# An antibody against the acidic strands of a cupin

A lone arginine stood among the many aspartates and glutamates at this site on the target, a cupin from Halobacteria. The binder was an antibody Fv. All structures were predicted, and changes in binding were computed from them rather than measured.

Target: MTLDAGEAVAAHDHPEREIVLYLIEGAIELTLDDEEYDLTAGDIVRFDGRREVSPRAIEPSVALILLAERSSD

Starting antibody: VH: QVQLVQSGAEVKKPGASVKVSCRASGYTFTGDRISWVRQAPGQGLEWMGWINANDGVTDYSQKLQGRVTMTTDTSTNTVYMELRTLQSDDTAVYYCARERTDPRTKRRYGGLDVWGQGTTVTVSS VL: DVVMTQSPLSLPVTLGQPASISCRSSQSSLSSYSYLRVNWFQQGPGQSPRRLIYKVSDRDSGVPDRFSGSGSGTDFTLKISRVEAEDVGVYYCMQHFQGRYTFGGGTKVEIK

The prefixes H: and L: mark the antibody's heavy and light chains, and target residues have no prefix. Numbering is sequential along each chain. Each mutant was built on, and compared with, the best design so far, called the template.

## The heavy-chain loops and the acidic strand

The first mutant changed D to S at position H:59 and R to W at H:107. The aspartate had formed a salt bridge with R56, while the arginine had bridged to E35 and rested against Y37. The pair was predicted to be highly damaging. No reliable pose emerged, plausibly because both swaps removed complementary charges.

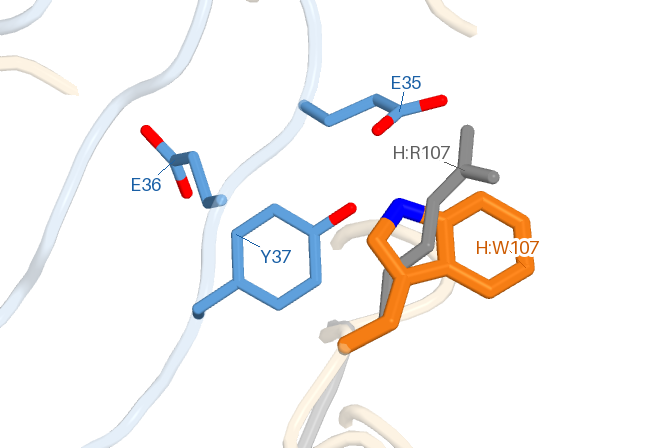
R to W at H:107 near E35, E36 and Y37, with the old side chain gray, the new one orange and target residues blue. Only one of the repeated predictions is pictured each time, with dashes for its possible hydrogen bonds; the text follows the consensus of the predictions, so the two can differ.

Next came D to E at H:55, which had grazed T40, and R to Q at H:108, which had made salt bridges with E29, E36 and D38. Predicted affinity fell sharply, and the antibody could not be placed with confidence. Neutral glutamine probably could not satisfy that cluster of acids.

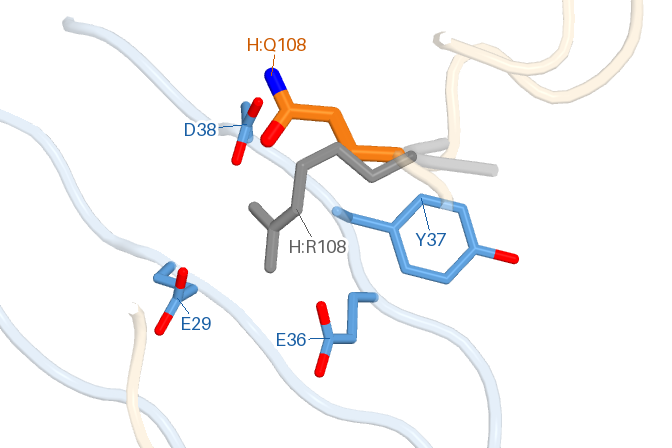
R to Q at H:108, laid onto the template's pose beside E29, E36, Y37 and D38.

R to T at H:108 was then combined with K to L at H:106. The lysine had paired with D43 and formed a backbone-to-backbone hydrogen bond with D38, as H:R108 had with E36. This was predicted to be very harmful. The pose was uncertain, but removing positive charges from so acidic a surface offered a likely explanation.

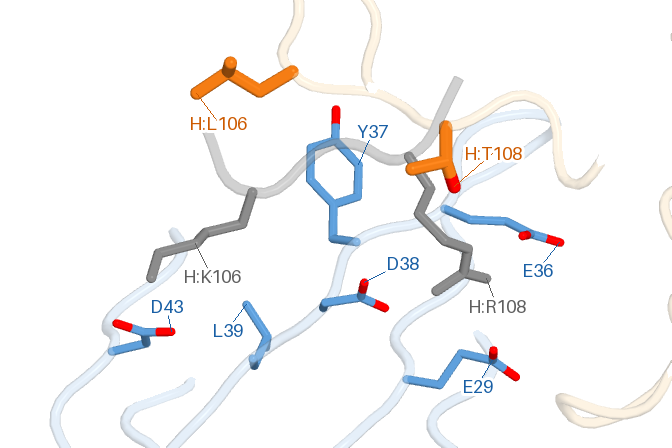
R to T at H:108 and K to L at H:106, overlaid on the template's pose near E29, E36, D38 and D43.

## Where the heavy and light chains met the target

Around E36, one mutant changed E to N at H:99 and R to K at L:37. The glutamate had put a like charge near E36, whereas the arginine had formed a salt bridge with it and a hydrogen bond with T31. The swaps were predicted to be tolerated, without gain, and were not kept. Neither new residue held a lasting contact, so relief of repulsion may have offset lost attraction.

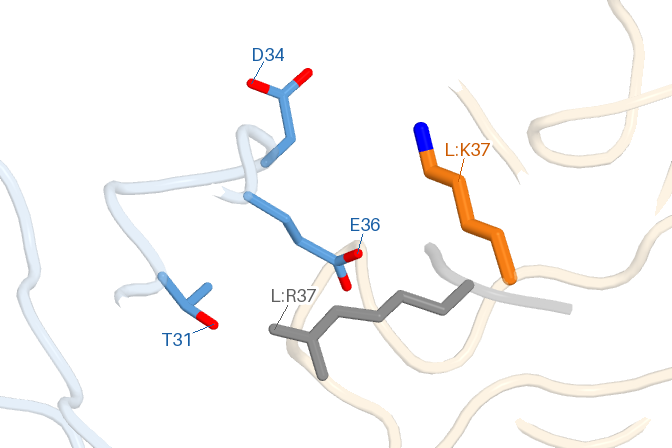
R to K at L:37, with T31, D34 and E36.

Another changed W to V at H:50, which had leaned on I58, and G to Y at L:99, whose backbone had hydrogen-bonded to E29. Predicted affinity fell. Valine lost touch with I58, while tyrosine lay against E29 and R56 without the backbone bond. L:S32 gained a backbone bond to E52, but H:D59 now sat near the like-charged E29. Lost packing or crowding by tyrosine could have been responsible.

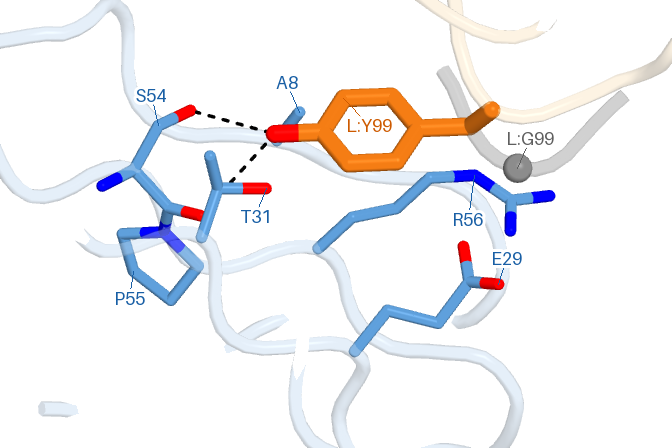
G to Y at L:99, among E29, T31, S54 and R56.

In the first light-chain loop, S to E at L:31 accompanied L to K at L:36. The serine had brushed A11 and E52, and the leucine had brushed D34. The pair was predicted to be harmless but no better, leaving the template unchanged. Glutamate found no stable partner and lysine only skimmed D34, so both charges were probably too peripheral to matter.

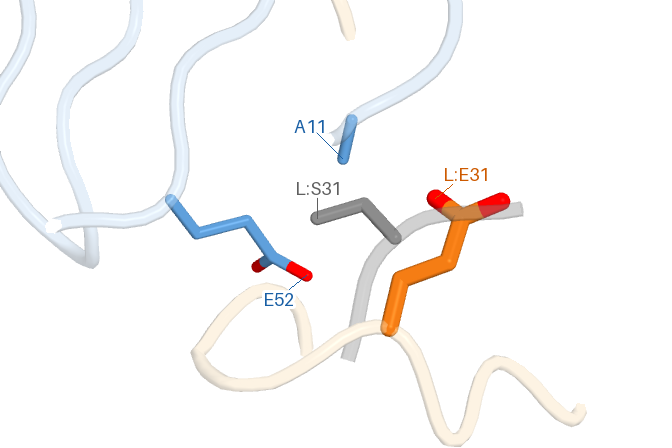
S to E at L:31, beside A11 and E52.

S to R at L:31 came with V to W at H:57, where valine had nestled against A27, I58 and E59. The mutant was predicted to be harmful. Tryptophan kept those neighbors, reached T40 and hydrogen-bonded to E59, while arginine stayed at the fringe. These contacts did not explain the decline.

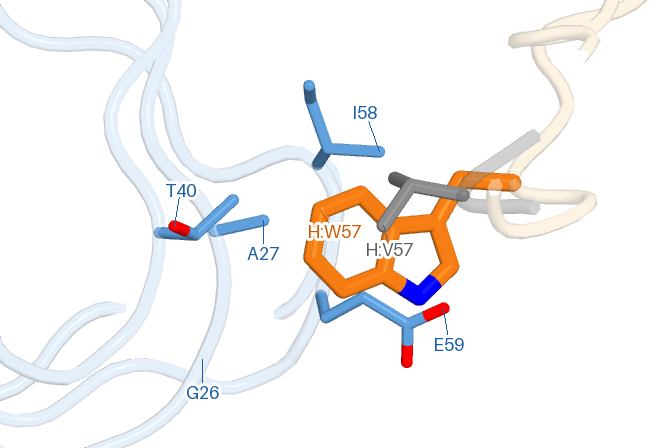
V to W at H:57, with A27, T40, I58 and E59.

The same serine near A11 and E52 was next changed, S to G at L:31, along with V to A at L:56, which had no persistent contact. Predicted affinity rose, and this mutant became the template. Neither position gained contacts, but L:S32 added a backbone bond to E52, L:L36 settled against D34, and L:R37 bonded to the backbone of D33. H:V57 lost its packing on A27. Glycine may have let its loop fit more closely, although the alanine could also have contributed.

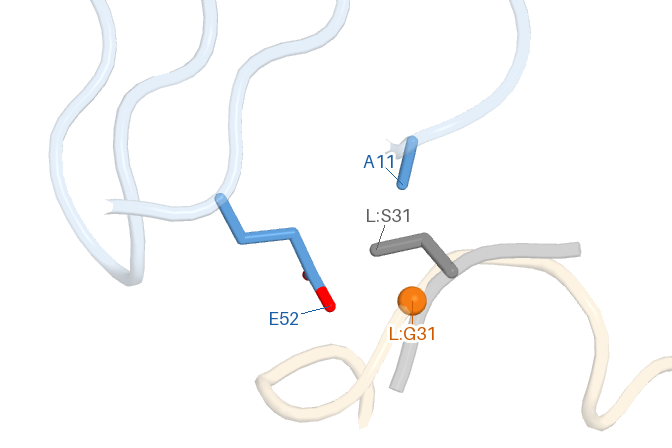
S to G at L:31, near A11 and E52.

On this template, R to D at H:104 was paired with R to F at L:37. The former arginine had stood clear of the target, and the latter had bonded to the D33 backbone. The pair was predicted to be advantageous and was carried forward. Phenylalanine lay against T31, D34 and E36, and H:R33 gained packing on E29. Even acidic side chains have carbon stems that a ring can cover, which may have helped, though neither swap was tested alone.

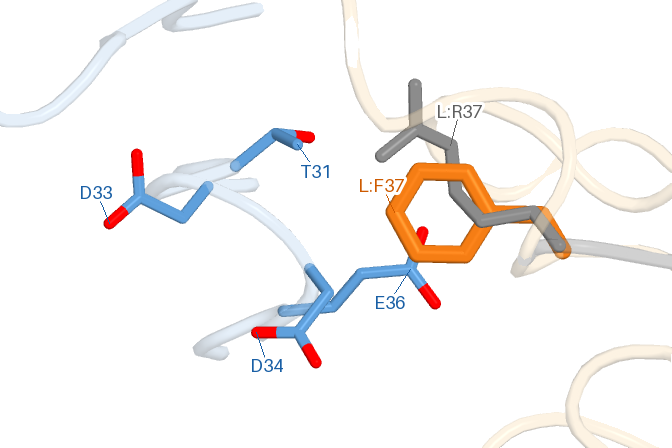
R to F at L:37, surrounded by T31, D33, D34 and E36.

The next mutant changed G to S at L:31 and F to R at L:37, replacing the glycine near A11 and E52 and the ring on T31, D34 and E36. It was predicted to be damaging. Serine hydrogen-bonded to E52, and arginine engaged E36 and the D33 backbone. Polar groups must shed water to pair, so these bonds may have been worth less than the ring and flexible loop together.

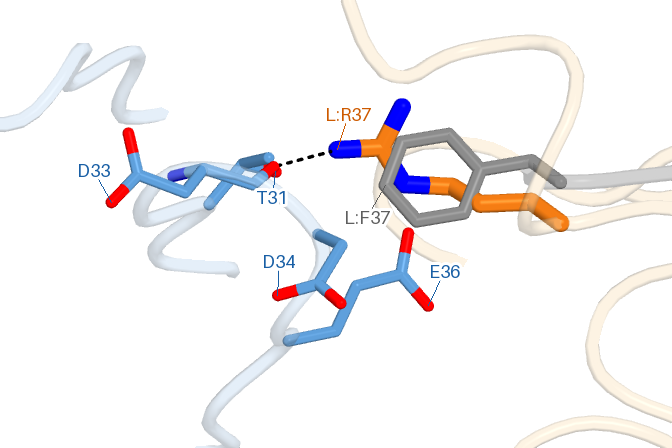
F to R at L:37, with T31, D33, D34 and E36.

## The third heavy-chain loop and its surroundings

E to Y at H:99 removed the like charge near E36, while K to F at H:106 replaced the partner of D38 and D43. Predicted affinity dropped steeply. Tyrosine merely grazed E36, and phenylalanine grazed E36 and Y37 without the lysine's bonds. Packing of H:R33 on E29 and H:R108 on D38 also disappeared, suggesting a wider loosening.

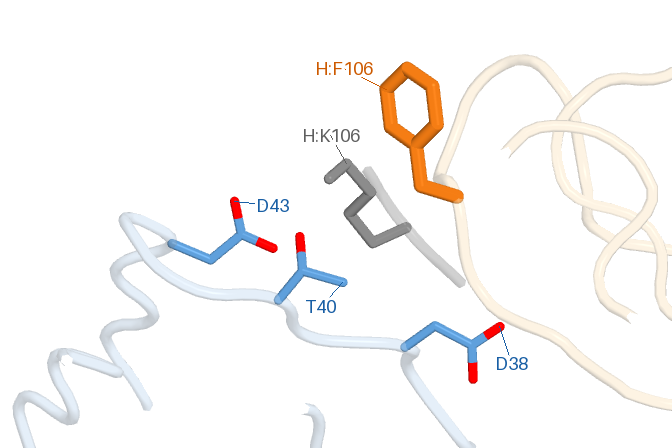
K to F at H:106, near D38, T40 and D43.

That lysine was also swapped K to I at H:106, together with F to H at L:97, which had lightly touched E36. This was predicted to be severely damaging, and no dependable pose was found. Loss of the D43 salt bridge was a plausible cause shared with the leucine and phenylalanine mutants.

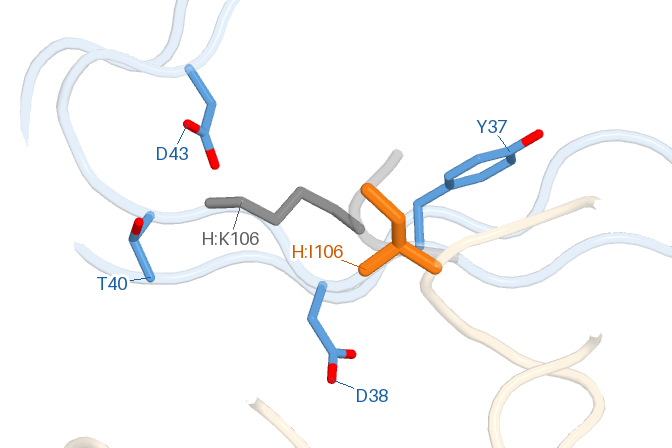
K to I at H:106, superimposed on the template's pose with Y37, D38, T40 and D43.

## The flanks near E52 and I58

D to S at H:59 removed the partner of R56, and Y to F at L:33 took the hydroxyl from a ring lying on D33, D34 and E52. Predicted affinity fell a long way, leaving no trustworthy pose. Both mutants carrying H:S59 had now fared very poorly, which implicated the salt bridge without excluding a role for the hydroxyl.

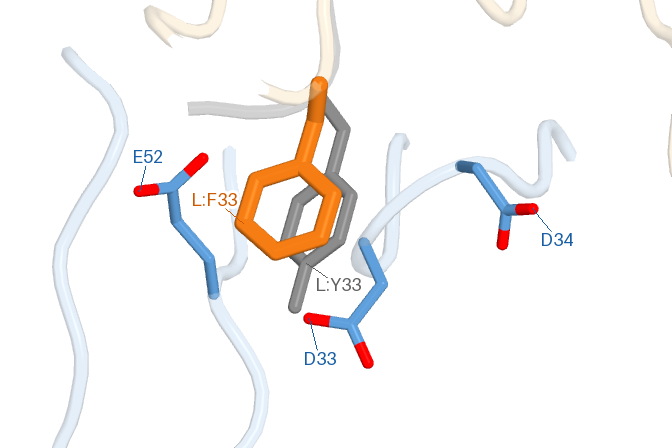
Y to F at L:33, laid onto the template's pose beside D33, D34 and E52.

In the second heavy-chain loop, D to S at H:55 joined V to I at H:57. The aspartate had skimmed T40, and the valine by now only brushed I58 and E59. The swaps were predicted to be helpful, and both entered the template. Serine made no lasting contact, while isoleucine lightly touched A27, T40, I58 and E59. Less negative charge or a slightly longer reach might have explained the gain.

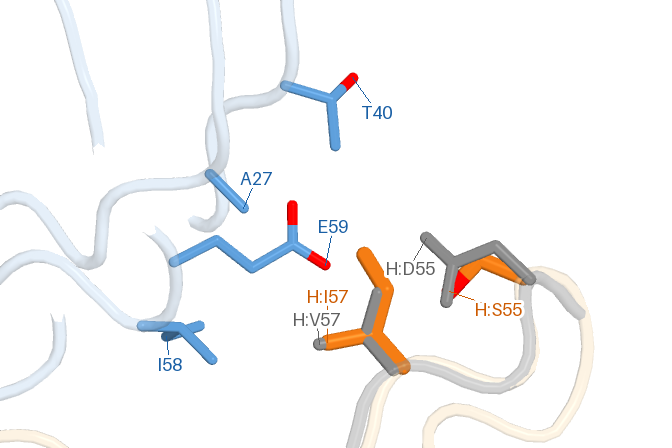
V to I at H:57 and D to S at H:55, with A27, T40, I58 and E59.

## Around E35, E36 and Y37

R to W at H:107 was tried with G to T at L:31. The arginine had lain on E35 and Y37, pairing with the acid, and the glycine had grazed A11 and E52. The mutant was predicted to be harmful. Tryptophan preserved the packing but not the salt bridge, threonine pressed against A11, and L:R100 lost its packing on R56. The missing charge or a stiffer light-chain loop could have been the cost.

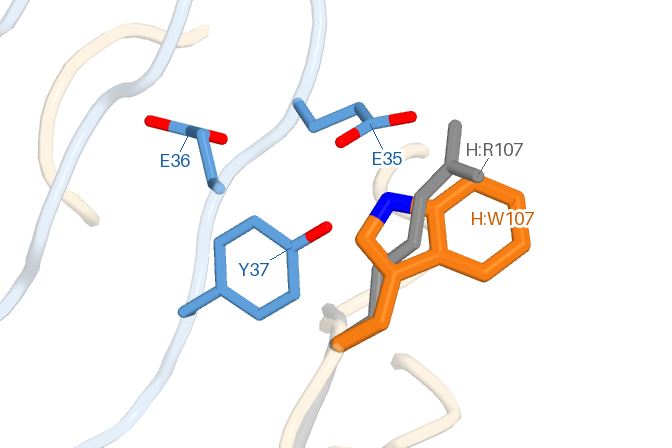
R to W at H:107, beside E35, E36 and Y37.

Another mutant changed F to Y at L:37, on T31, D34 and E36, and G to R at L:99, in faint contact with E29 and E36. It was predicted to be strongly damaging. Tyrosine packed only against E36, and arginine scarcely reached R56 and I58. The H:D59 bridge to R56 vanished, as did bonds from L:Q98 to E36 and the S54 backbone. A bulky cation beside R56 may have disturbed this network, or the added hydroxyl may have fitted poorly.

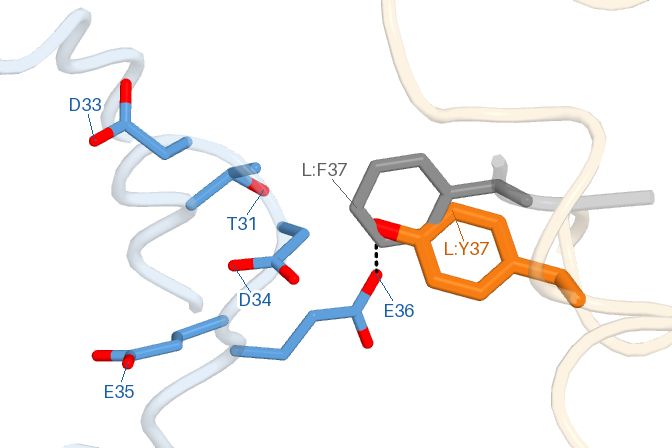
F to Y at L:37, among T31, D33, D34, E35 and E36.

R to F at H:107 replaced the residue on E35 and Y37, and G to A at L:99 enlarged the one near E29 and E36. Predicted affinity fell. Phenylalanine retained the packing without the salt bridge, and alanine kept glycine's faint contacts. H:T101 gained a hydrogen bond to D38 and H:E99 no longer sat close to E36, but these changes apparently could not make up for the lost charge or the added methyl group.

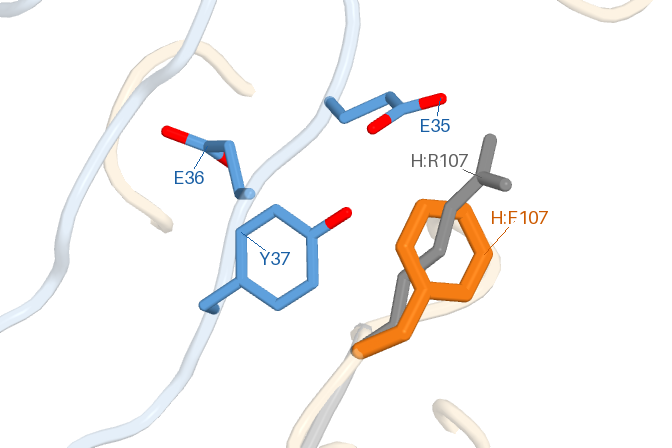
R to F at H:107, with E35, E36 and Y37.

## The whole interface

The best design combined D to S at H:55, V to I at H:57, R to D at H:104, S to G at L:31, R to F at L:37 and V to A at L:56. Its predicted affinity was far above that of the start, and its interface was modelled with moderate confidence.

Final antibody: VH: QVQLVQSGAEVKKPGASVKVSCRASGYTFTGDRISWVRQAPGQGLEWMGWINANSGITDYSQKLQGRVTMTTDTSTNTVYMELRTLQSDDTAVYYCARERTDPDTKRRYGGLDVWGQGTTVTVSS VL: DVVMTQSPLSLPVTLGQPASISCRSSQSSLGSYSYLFVNWFQQGPGQSPRRLIYKASDRDSGVPDRFSGSGSGTDFTLKISRVEAEDVGVYYCMQHFQGRYTFGGGTKVEIK

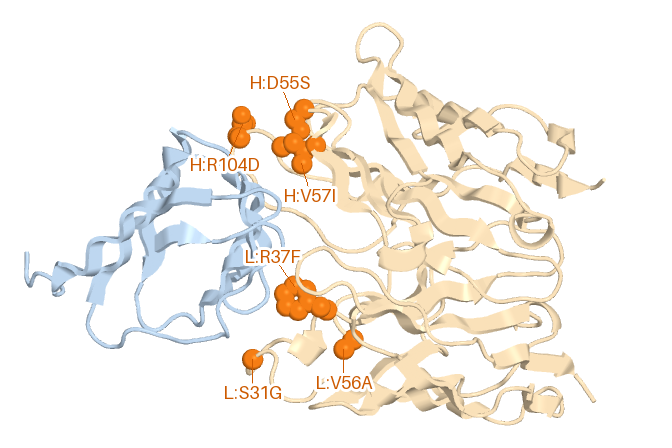
The final complex, with the target pale blue, the antibody pale orange and side chains that differ from the start as orange spheres.

The predictions favored positive side chains facing the acidic strands: H:K106 at D43, H:R107 at E35, and H:R108 among E29, E36 and D38, supported by backbone pairing. H:R33 and L:K55 supplied further salt bridges but were never varied. Opposite the lone R56, the favored residue was an acid, H:D59.

Elsewhere, the predictions favored aromatic packing, with L:F37 on T31, D34 and E36, L:Y33 on D33, D34 and E52, and H:W50 on I58. They also leaned toward glycine at L:31 and L:99 and a medium-sized aliphatic residue at H:57. Because swaps came in pairs, each preference remained an inference. The changes to avoid, on these predictions, were neutralizing H:59 or any of H:106 to H:108, enlarging L:99, and assuming that every position near an acid needed a positive charge.